# Substitutions in a minibinder against a bacterial four helix bundle protein

The surface that the binder covered on its target, a bacterial four helix bundle protein, was mostly helical and mixed aromatic and aliphatic side chains with polar and charged ones. The binder had 81 residues and four helices of its own.

Target sequence: MSGDRPKARSHKDLQVWQRAMSLVVSLYELLRSFPADERFGLVDQIKRSAISIPSNIAEGAARQTSREYIQFLYIAAESAAELDTQLILAQRLGFSTEIETQLEELQIVRKQLNVMITTLRANHEK

Starting binder sequence: DDDETDDRIYRFFRRFFLALGIEPEVAEELARILLRLYRAFQREDRGGSSADVEESEEALENFLRRNPDVLARFAARRAAR

The two are predicted to dock like this:
């Protein structure tokens, strides 16, 4: 009863969430160095996209069904794709020379999200 | 039931921050700010005011400024992986 343990997929889900959350905090620190007058609203877009990733994973995990979880994971994946485009734009505009680490971590998060979605879809469709 | 879902999201955030060694009161404040900001984004997406987003984002920025060790905890966990 009280000894029920999460499946291995639950452990991997937590790892993806933790990476996404660490990325959010890393980006908030990085964005402090962006030029205030030349942001074109990009800083706000980056913050929004970044926070949406772990928040949607957490909301999906809080829902009762796998169908709902999968839906929120798709939203998280879409947010991750938007963040990728926004970070590439920030890099090309020269807003920071230190953005590559965050881009690399984002690629890991995106890959792990895709694996989570694929796995959950396969199990749901059985 | 949005209130029950919000409580579960809050506890999900809080559990992670406590696992990083962040003090309970600090972890609880961060979890509340993040949940509030996430929900403010959703309300804005549905045509709501941007004022809630602005207030919640200011709260997060002020929190991070008051708690510089929180950023260090995230960095240390990342490096240890």
């Amino acid at each position: 009863m009280s000894g029920d343990r999460p499946k291995a997929r639950s452990h991997k889900d937590l790892q993806v969430w933790q990476r996404a959350m660490s990325l959010v905090v890393s980006l908030y620190e990085l964005l402090r160095s962006f030029p205030a007058d030349e942001r074109f609203g990009l800083v706000d877009q980056i913050k929004r996209s970044a926070i949406s990733i772990p928040s949607n994973i957490a909301e999906g995990a809080a829902r009762q069904t796998s169908r709902e979880y999968i839906q929120f994971l798709y939203i998280a994946a879409e947010s991750a794709a938007e963040l990728d485009t926004q970070l590439i734009l920030a890099q090309r505009l020269g807003f920071s020379t230190e953005i590559e680490t965050q881009l690399e971590e984002l690629q890991i998060v995106r890959k792990q999200l895709n694996v989570m979605i694929t796995t959950l879809r396969a199990n749901h469709e059985k | 039931d949005d209130d029950e879902t919000d409580d579960r999201i809050y506890r999900f955030f809080r559990r992670f921050f406590l696992a990083l060694g962040i003090e309970p009161e600090v972890a609880e404040e961060l979890a509340r700010i993040l949940l509030r900001l996430y929900r403010a984004f959703q309300r804005e997406d549905r045509g709501g005011s941007s004022a809630d987003v602005e207030e919640s984002e200011e709260a997060l920025e002020n929190f991070l400024r008051r708690n510089p060790d929180v950023l260090a905890r995230f960095a240390a966990r990342r490096a240890a992986r």

All structures and effects on binding described here were computed, and none was measured in a laboratory. Each design was made from the best one so far, called the parent sequence, and compared with it. Substitutions always refer to the binder.

## Y38→H

Versus the starting sequence, the Y38→H variant was predicted to be a much stronger binder. In helix 2, the tyrosine had rested against target S55, N56 and E59, hydrogen bonding to the last two. Histidine stayed against S55 and N56 and kept the bond to E59, while binder Q42 gained its own bond to that glutamate. The smaller ring may have let both polar groups reach it. H38 was carried forward.

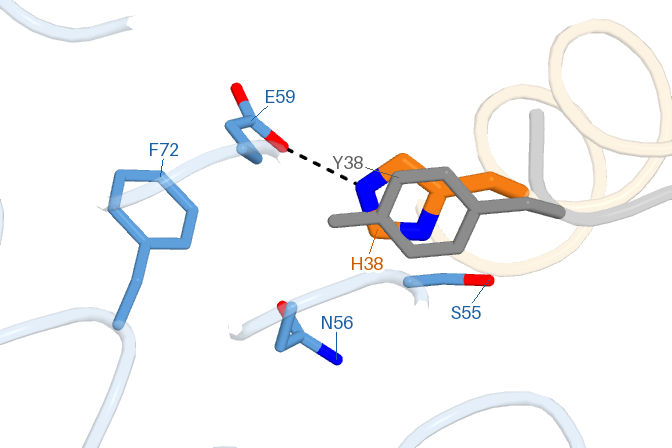
Y38→H, with the old side chain in gray, the new one in orange, and target S55, N56, E59 and F72 in blue. Here and below, any dashes link polar atoms that lie close in one sampled model; the text counts only contacts that most of the models share.

## L34→Q

Carrying L34→Q, the modelled complex appeared far less stable than that of the parent sequence. The helix 2 leucine had only grazed target M21, and glutamine actually made fuller contact. The likely cost was placing an amide in nonpolar surroundings, where it would shed water without finding good hydrogen bond partners. L34 stayed.

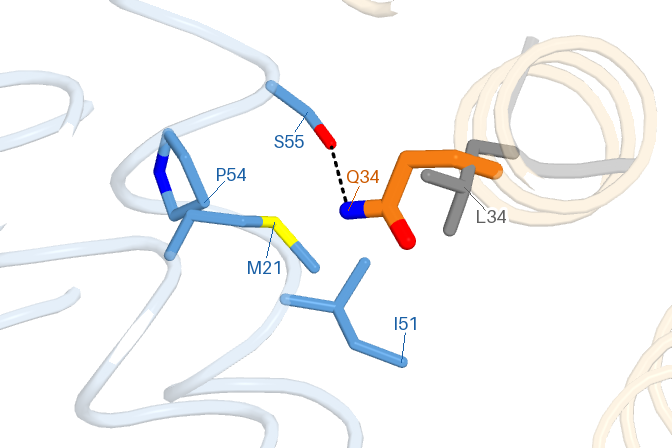
L34→Q beside target M21, I51, P54 and S55.

## F12→E and H38→N

The variant with F12→E and H38→N was predicted to lose much of its affinity. In helix 1, F12 had nestled among target L14, W17 and A58, while binder H38 had bonded to target E59. The variant could not be placed reliably on the target, so its contacts were unknown. A charge in that hydrophobic patch was a plausible cause, although the asparagine may also have mattered. Neither was kept.

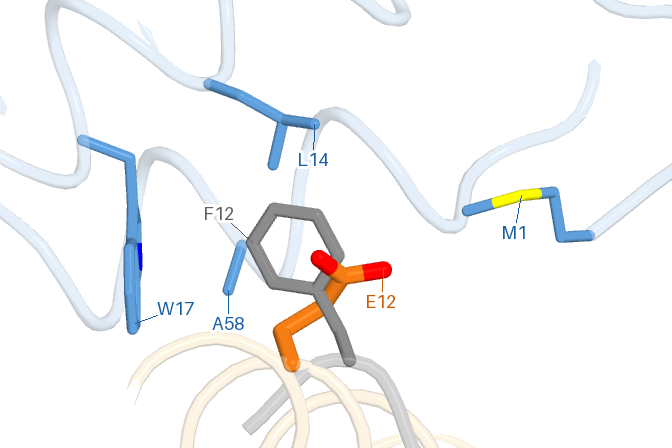
F12→E with target L14, W17 and A58.

## L60→W and A75→L

Against the parent sequence, the design with L60→W and A75→L was computed to be the weaker binder. In helix 3, tryptophan preserved the leucine's contact with target Y28 and also reached M21. In helix 4, the new leucine met target S26, where alanine had had no regular partner. However, binder I9 lost target A58 and binder H38 lost target N56, suggesting that the added bulk shifted the fit. Both substitutions were dropped.

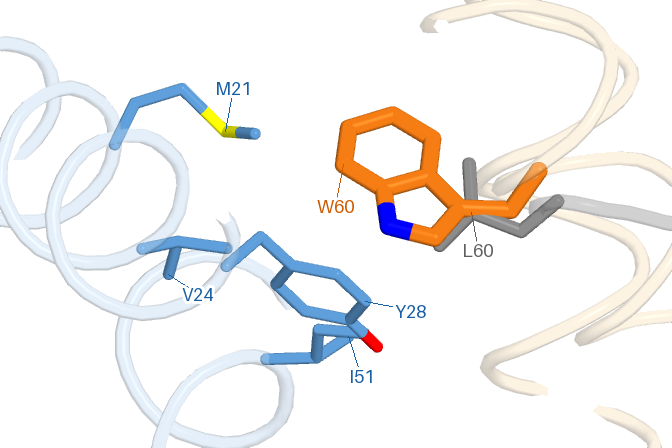
L60→W among target M21, V24, Y28 and I51.

## R8→S and F13→I

With R8→S and F13→I in helix 1, the predicted complex looked much less stable. Serine still touched target A62 but lacked the arginine's hydrogen bond to its backbone. Isoleucine retained target W17 but gave up the phenylalanine's contacts with S55 and A58. Both side chains had lost reach, and either could have been responsible. The parent sequence stood.

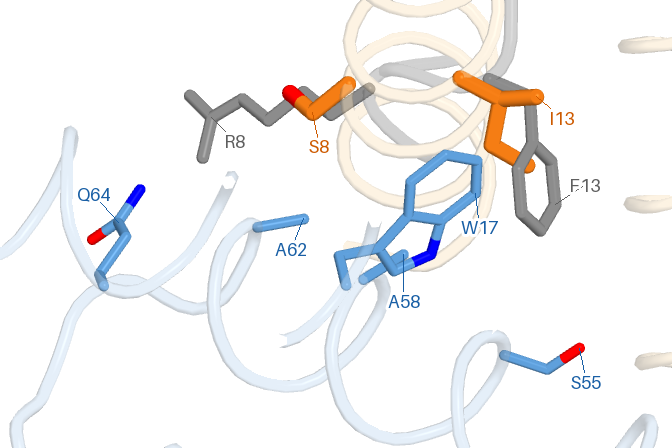
F13→I and R8→S with target W17, S55, A58 and A62.

## E44→L and E57→D

The variant with E44→L and E57→D was expected to keep roughly the affinity of the parent sequence. In helix 2, leucine removed a salt bridge to target R48. In helix 3, E57 had sat near the similarly charged target D44, whereas the shorter aspartate formed a salt bridge with target K47 and a hydrogen bond with Y28. A loss and a gain may have cancelled, and the pair was not adopted.

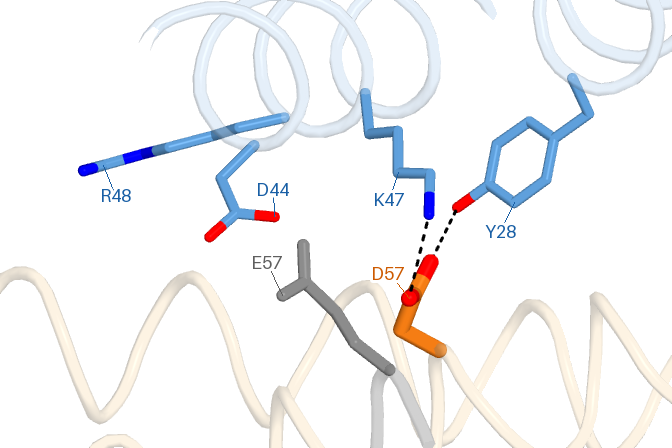
E57→D near target Y28, D44, K47 and R48.

## Q42→R

Versus the parent sequence, Q42→R gave a far weaker predicted binder. This helix 2 position exchanged a hydrogen bond to target E59 for a salt bridge, but also brought a positive charge close to target R63. Binder R39 already paired with E59, so a second arginine probably added more repulsion than attraction. The neutral glutamine stayed.

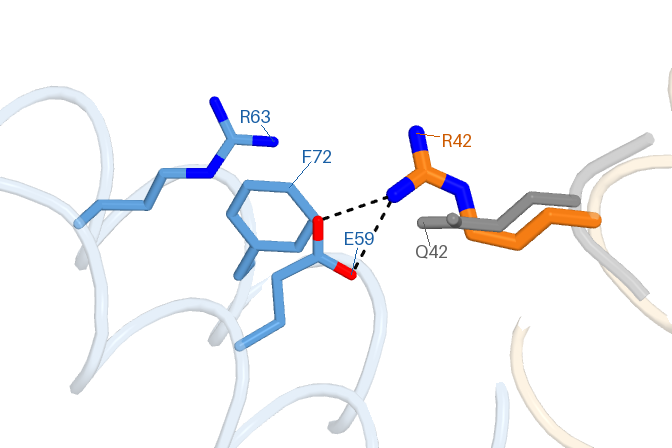
Q42→R with target E59, R63 and F72.

## R8→Y and R15→L

Carrying R8→Y and R15→L in helix 1, the modelled complex appeared less stable. Tyrosine lay against target A61 and A62 without the arginine's bond to the A62 backbone. Binder R15 had only brushed target L14, and leucine found no lasting contact. Extra packing perhaps could not replace the hydrogen bond, although position 8 was not changed alone. Both arginines were retained.

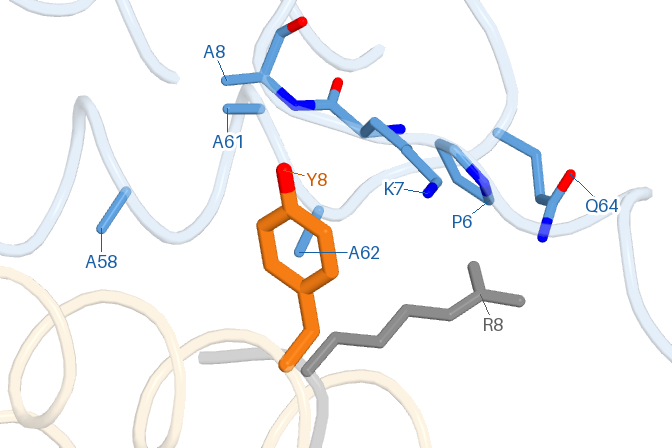
R8→Y beside target A58, A61, A62 and Q64.

## F41→D and E57→N

The design with F41→D and E57→N was predicted to suffer a large loss of affinity. In helix 2, F41 had covered target R48 and I51 and bonded to R48 through its backbone. Aspartate hardly reached R48, despite their opposite charges. Binder N57 hydrogen bonded to target Y28 but made no salt bridge. Loss of the aromatic ring seemed the likelier cause, and neither substitution was kept.

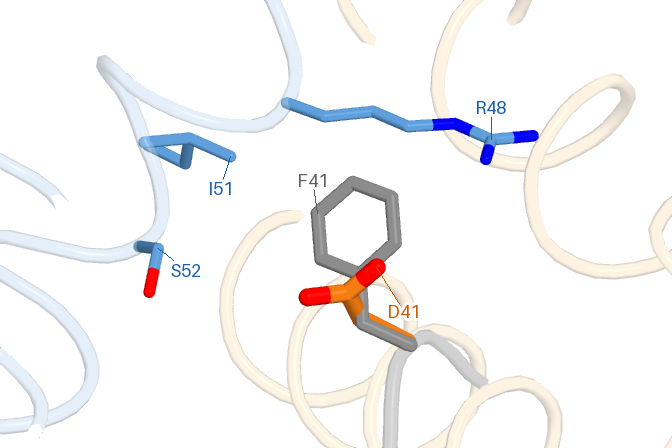
F41→D with target R48, I51 and S52.

## I9→V and R39→S

Compared with the parent sequence, the variant with I9→V and R39→S was computed to bind much more weakly. In helix 1, valine kept the isoleucine's contact with target A58 but not with E59. In helix 2, serine lost the arginine's salt bridge to the same glutamate. Removing the repulsion between binder R39 and target R63 apparently did not compensate for this looser hold. The design was set aside.

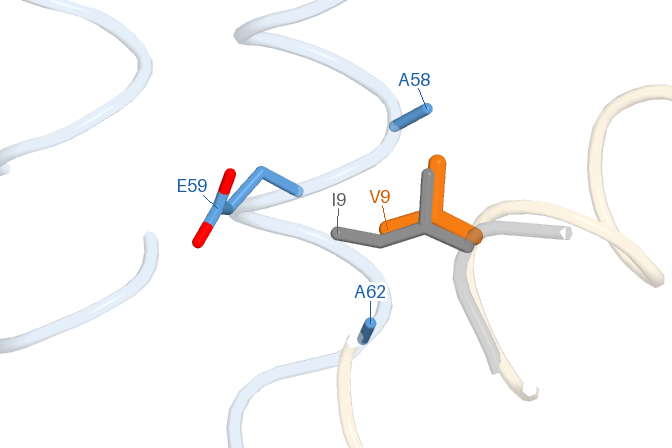
I9→V next to target A58, E59 and A62.

## D1→S and L34→E

With D1→S and L34→E, the complex was predicted to be far less stable. Binder D1, at the start of the chain, had made no consistent contact, and binder L34 had lightly touched target M21. No dependable arrangement emerged for the variant, so new contacts could not explain the result. Together with L34→Q, it suggested that position 34 tolerated polar groups poorly. Both substitutions were discarded.

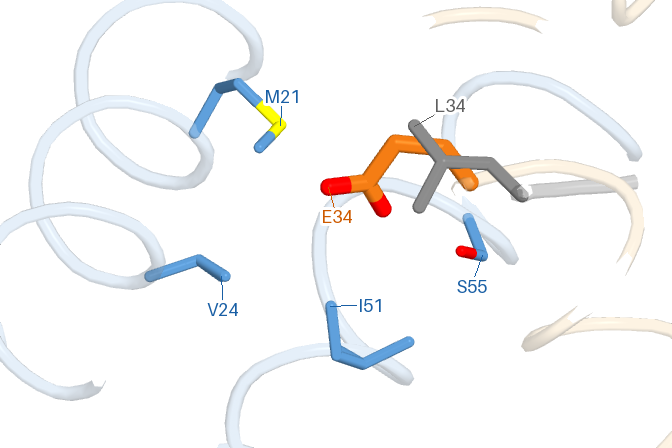
L34→E among target M21, V24, I51 and S55.

## F16→L and F41→A

The variant with F16→L and F41→A was expected to lose a great deal of affinity. In helix 1, leucine maintained the phenylalanine's contact with target W17 and added L14. Alanine at position 41 let go of target R48 and I51, and binder L64 lost target Y28. This again pointed to a need for a large side chain at 41, without clearing position 16. Both phenylalanines stayed.

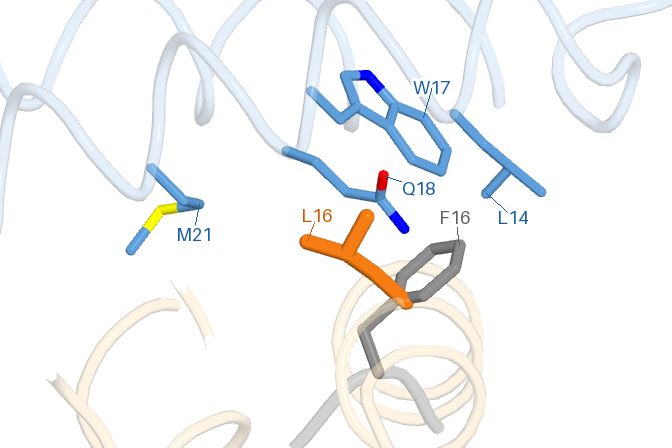
F16→L with target L14, W17, Q18 and M21.

## E57→D and R81→Q

Versus the parent sequence, the design with E57→D and R81→Q was predicted to be the stronger binder. Aspartate again traded the glutamate's closeness to target D44 for a salt bridge with K47 and a hydrogen bond with Y28. At the binder's tail, neither arginine nor glutamine held a persistent contact in this comparison. The aspartate was thus the more visible explanation, and E44→L may have masked its benefit earlier. Both substitutions joined H38 in the parent sequence.

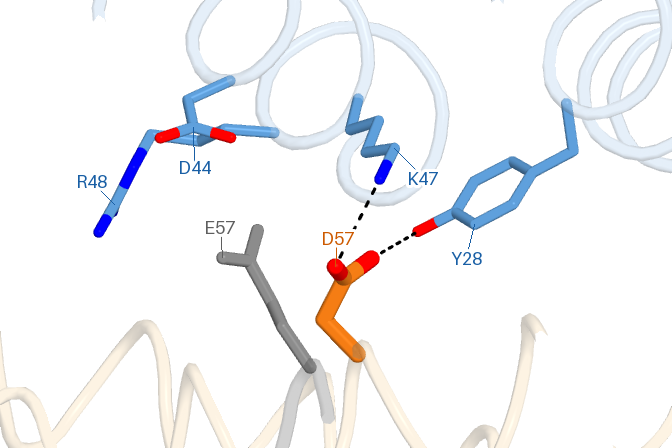
E57→D with target Y28, D44, K47 and R48.

## F41→Y and R77→H

Carrying F41→Y and R77→H, the modelled complex appeared more stable. Tyrosine preserved the ring's packing against target R48 and I51, and the backbone hydrogen bond to R48, absent in this parent sequence, returned. In helix 4, arginine had skimmed target Q18, and histidine skimmed Q18 and S22. A better seated ring at 41 was a reasonable inference, though the two effects were not separated. Both were carried forward.

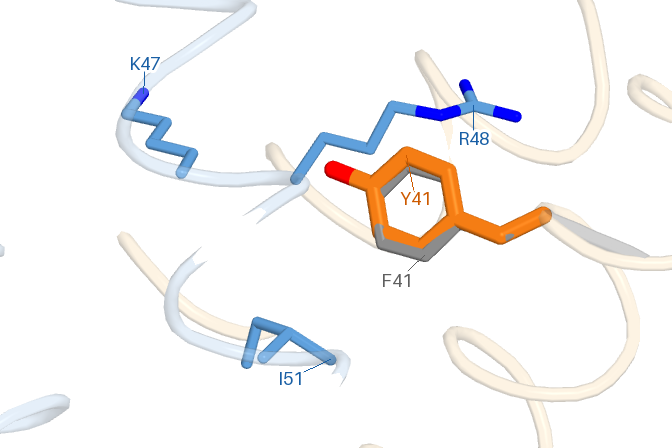
F41→Y beside target K47, R48 and I51.

## E61→A and R78→V

The variant with E61→A and R78→V was predicted to lose affinity. In helix 3, alanine gave up the glutamate's salt bridge to target K47 and most of its contact with Y28. In helix 4, valine still touched target S22 but could not bond to its backbone as arginine had. Each substitution removed a polar link that may have contributed, and neither was kept.

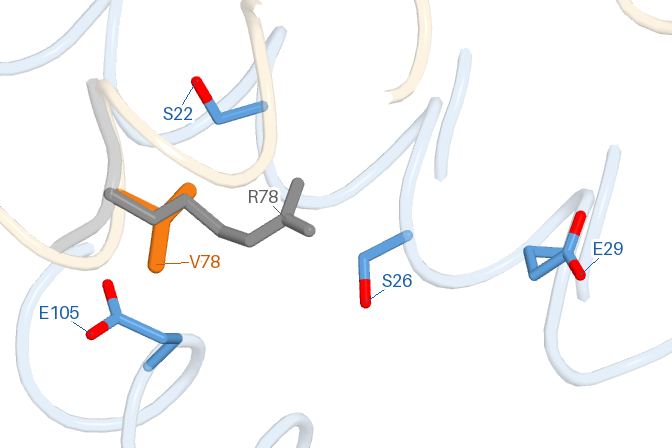
R78→V with target S22, S26, E29 and E105.

## E44→R and L64→E

Against the parent sequence, the design with E44→R and L64→E was computed to be a far weaker binder. Binder R44 paired with target D44 but lay near target R48, the former partner at this position and now a like charge. In helix 3, E64 paired with target R32 but abandoned the leucine's packing against Y28. The new salt bridges seemed worth less than the interactions they replaced, and the design was dropped.

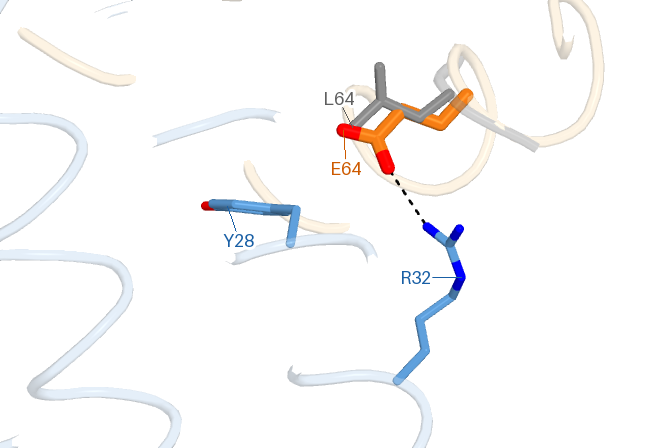
L64→E near target Y28 and R32.

## L37→Y

With L37→Y in helix 2, the predicted complex looked less stable. Tyrosine kept the leucine's contact with target I51 and added a hydrogen bond to target Y28, so the contacts did not account for the decline. The larger, more polar side chain may have fitted this space less comfortably. L37 stayed.

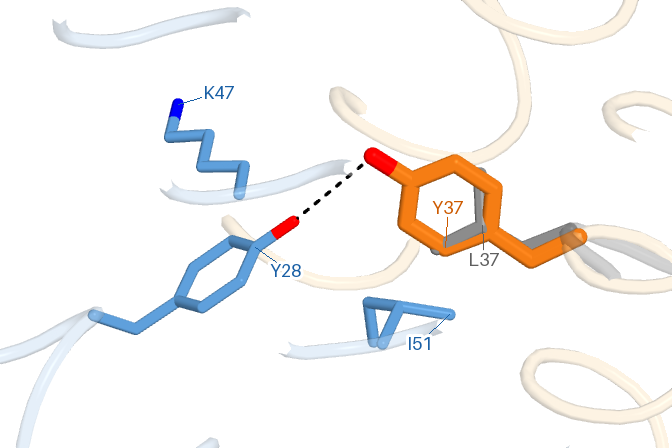
L37→Y among target Y28, K47 and I51.

## R8→A and D57→K

The variant with R8→A and D57→K was expected to lose affinity. Alanine remained against target A62 without the backbone hydrogen bond, like the earlier replacements of binder R8. Lysine formed a salt bridge with target D44 but surrendered the aspartate's links to Y28 and K47. Either loss could have explained the result, and the parent sequence was unchanged.

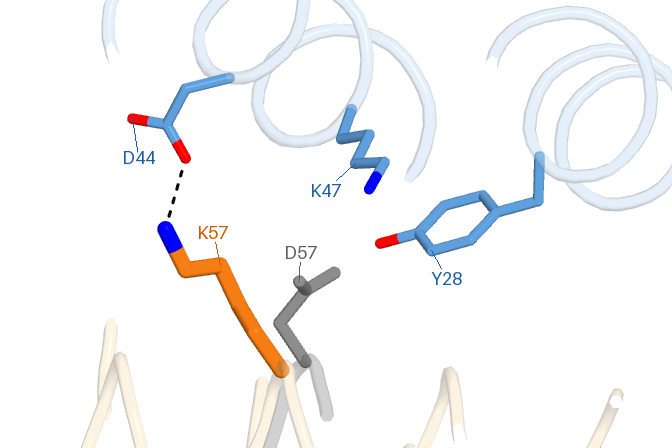
D57→K with target Y28, D44 and K47.

## D57→P and Q81→E

Versus the parent sequence, the design with D57→P and Q81→E was predicted to bind more weakly. Proline touched target K47 but offered neither the aspartate's salt bridge nor its hydrogen bond, and may also have strained helix 3. At the tail, Q81 had by now settled against target R19, whereas glutamate only grazed Q18 and R19. Neither substitution was adopted.

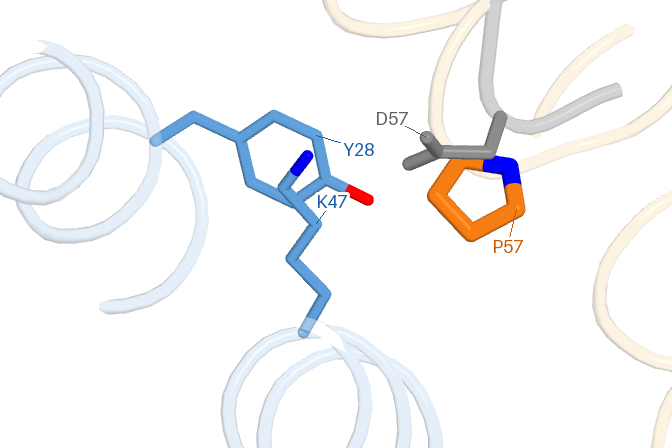
D57→P beside target Y28 and K47.

## What the target wanted from a binder

The best design combined Y38→H, F41→Y, E57→D, R77→H and R81→Q. It was predicted to bind far better than the starting sequence, with a confidently modelled interface.

Final binder sequence: DDDETDDRIYRFFRRFFLALGIEPEVAEELARILLRLHRAYQREDRGGSSADVEESDEALENFLRRNPDVLARFAAHRAAQ

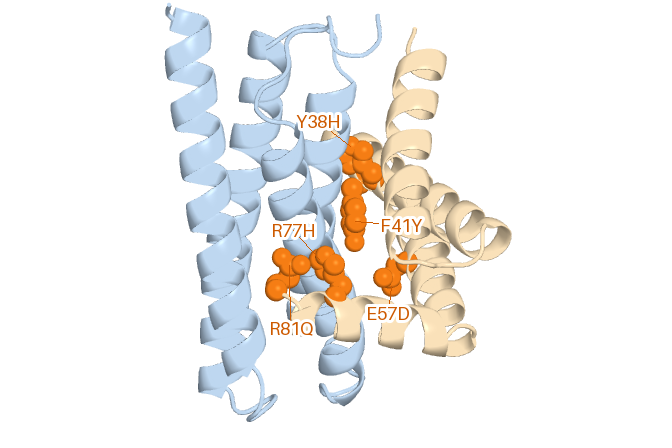
The whole final complex, with the target in pale blue, the binder in pale orange, and side chains that differ from the start as orange spheres.

The predictions favored a hydrophobic center, with binder F12, F13 and F16 around target W17, binder I9 against target A58 and E59, and leucines at 34, 37, 60 and 64 facing target M21, I51 and Y28. Binder position 41 did best with an aromatic ring over target R48 and I51.

Around that center, they favored closely matched polar groups. Target E59 was best served by binder H38, R39 and a neutral Q42, target K47 by binder D57 and E61, and target R48 by binder E44. Binder arginines at 8 and 78 reached the target backbone. Only positions 34, 37, 38 and 42 were changed alone, so the other preferences were less certain.

The predictions disfavored polar groups in the hydrophobic center, smaller replacements for its aromatic rings, extra bulk at binder positions 37 and 60, and added positive charge near target R48 or R63. A new salt bridge was generally a poor trade when it displaced existing packing or brought like charges together.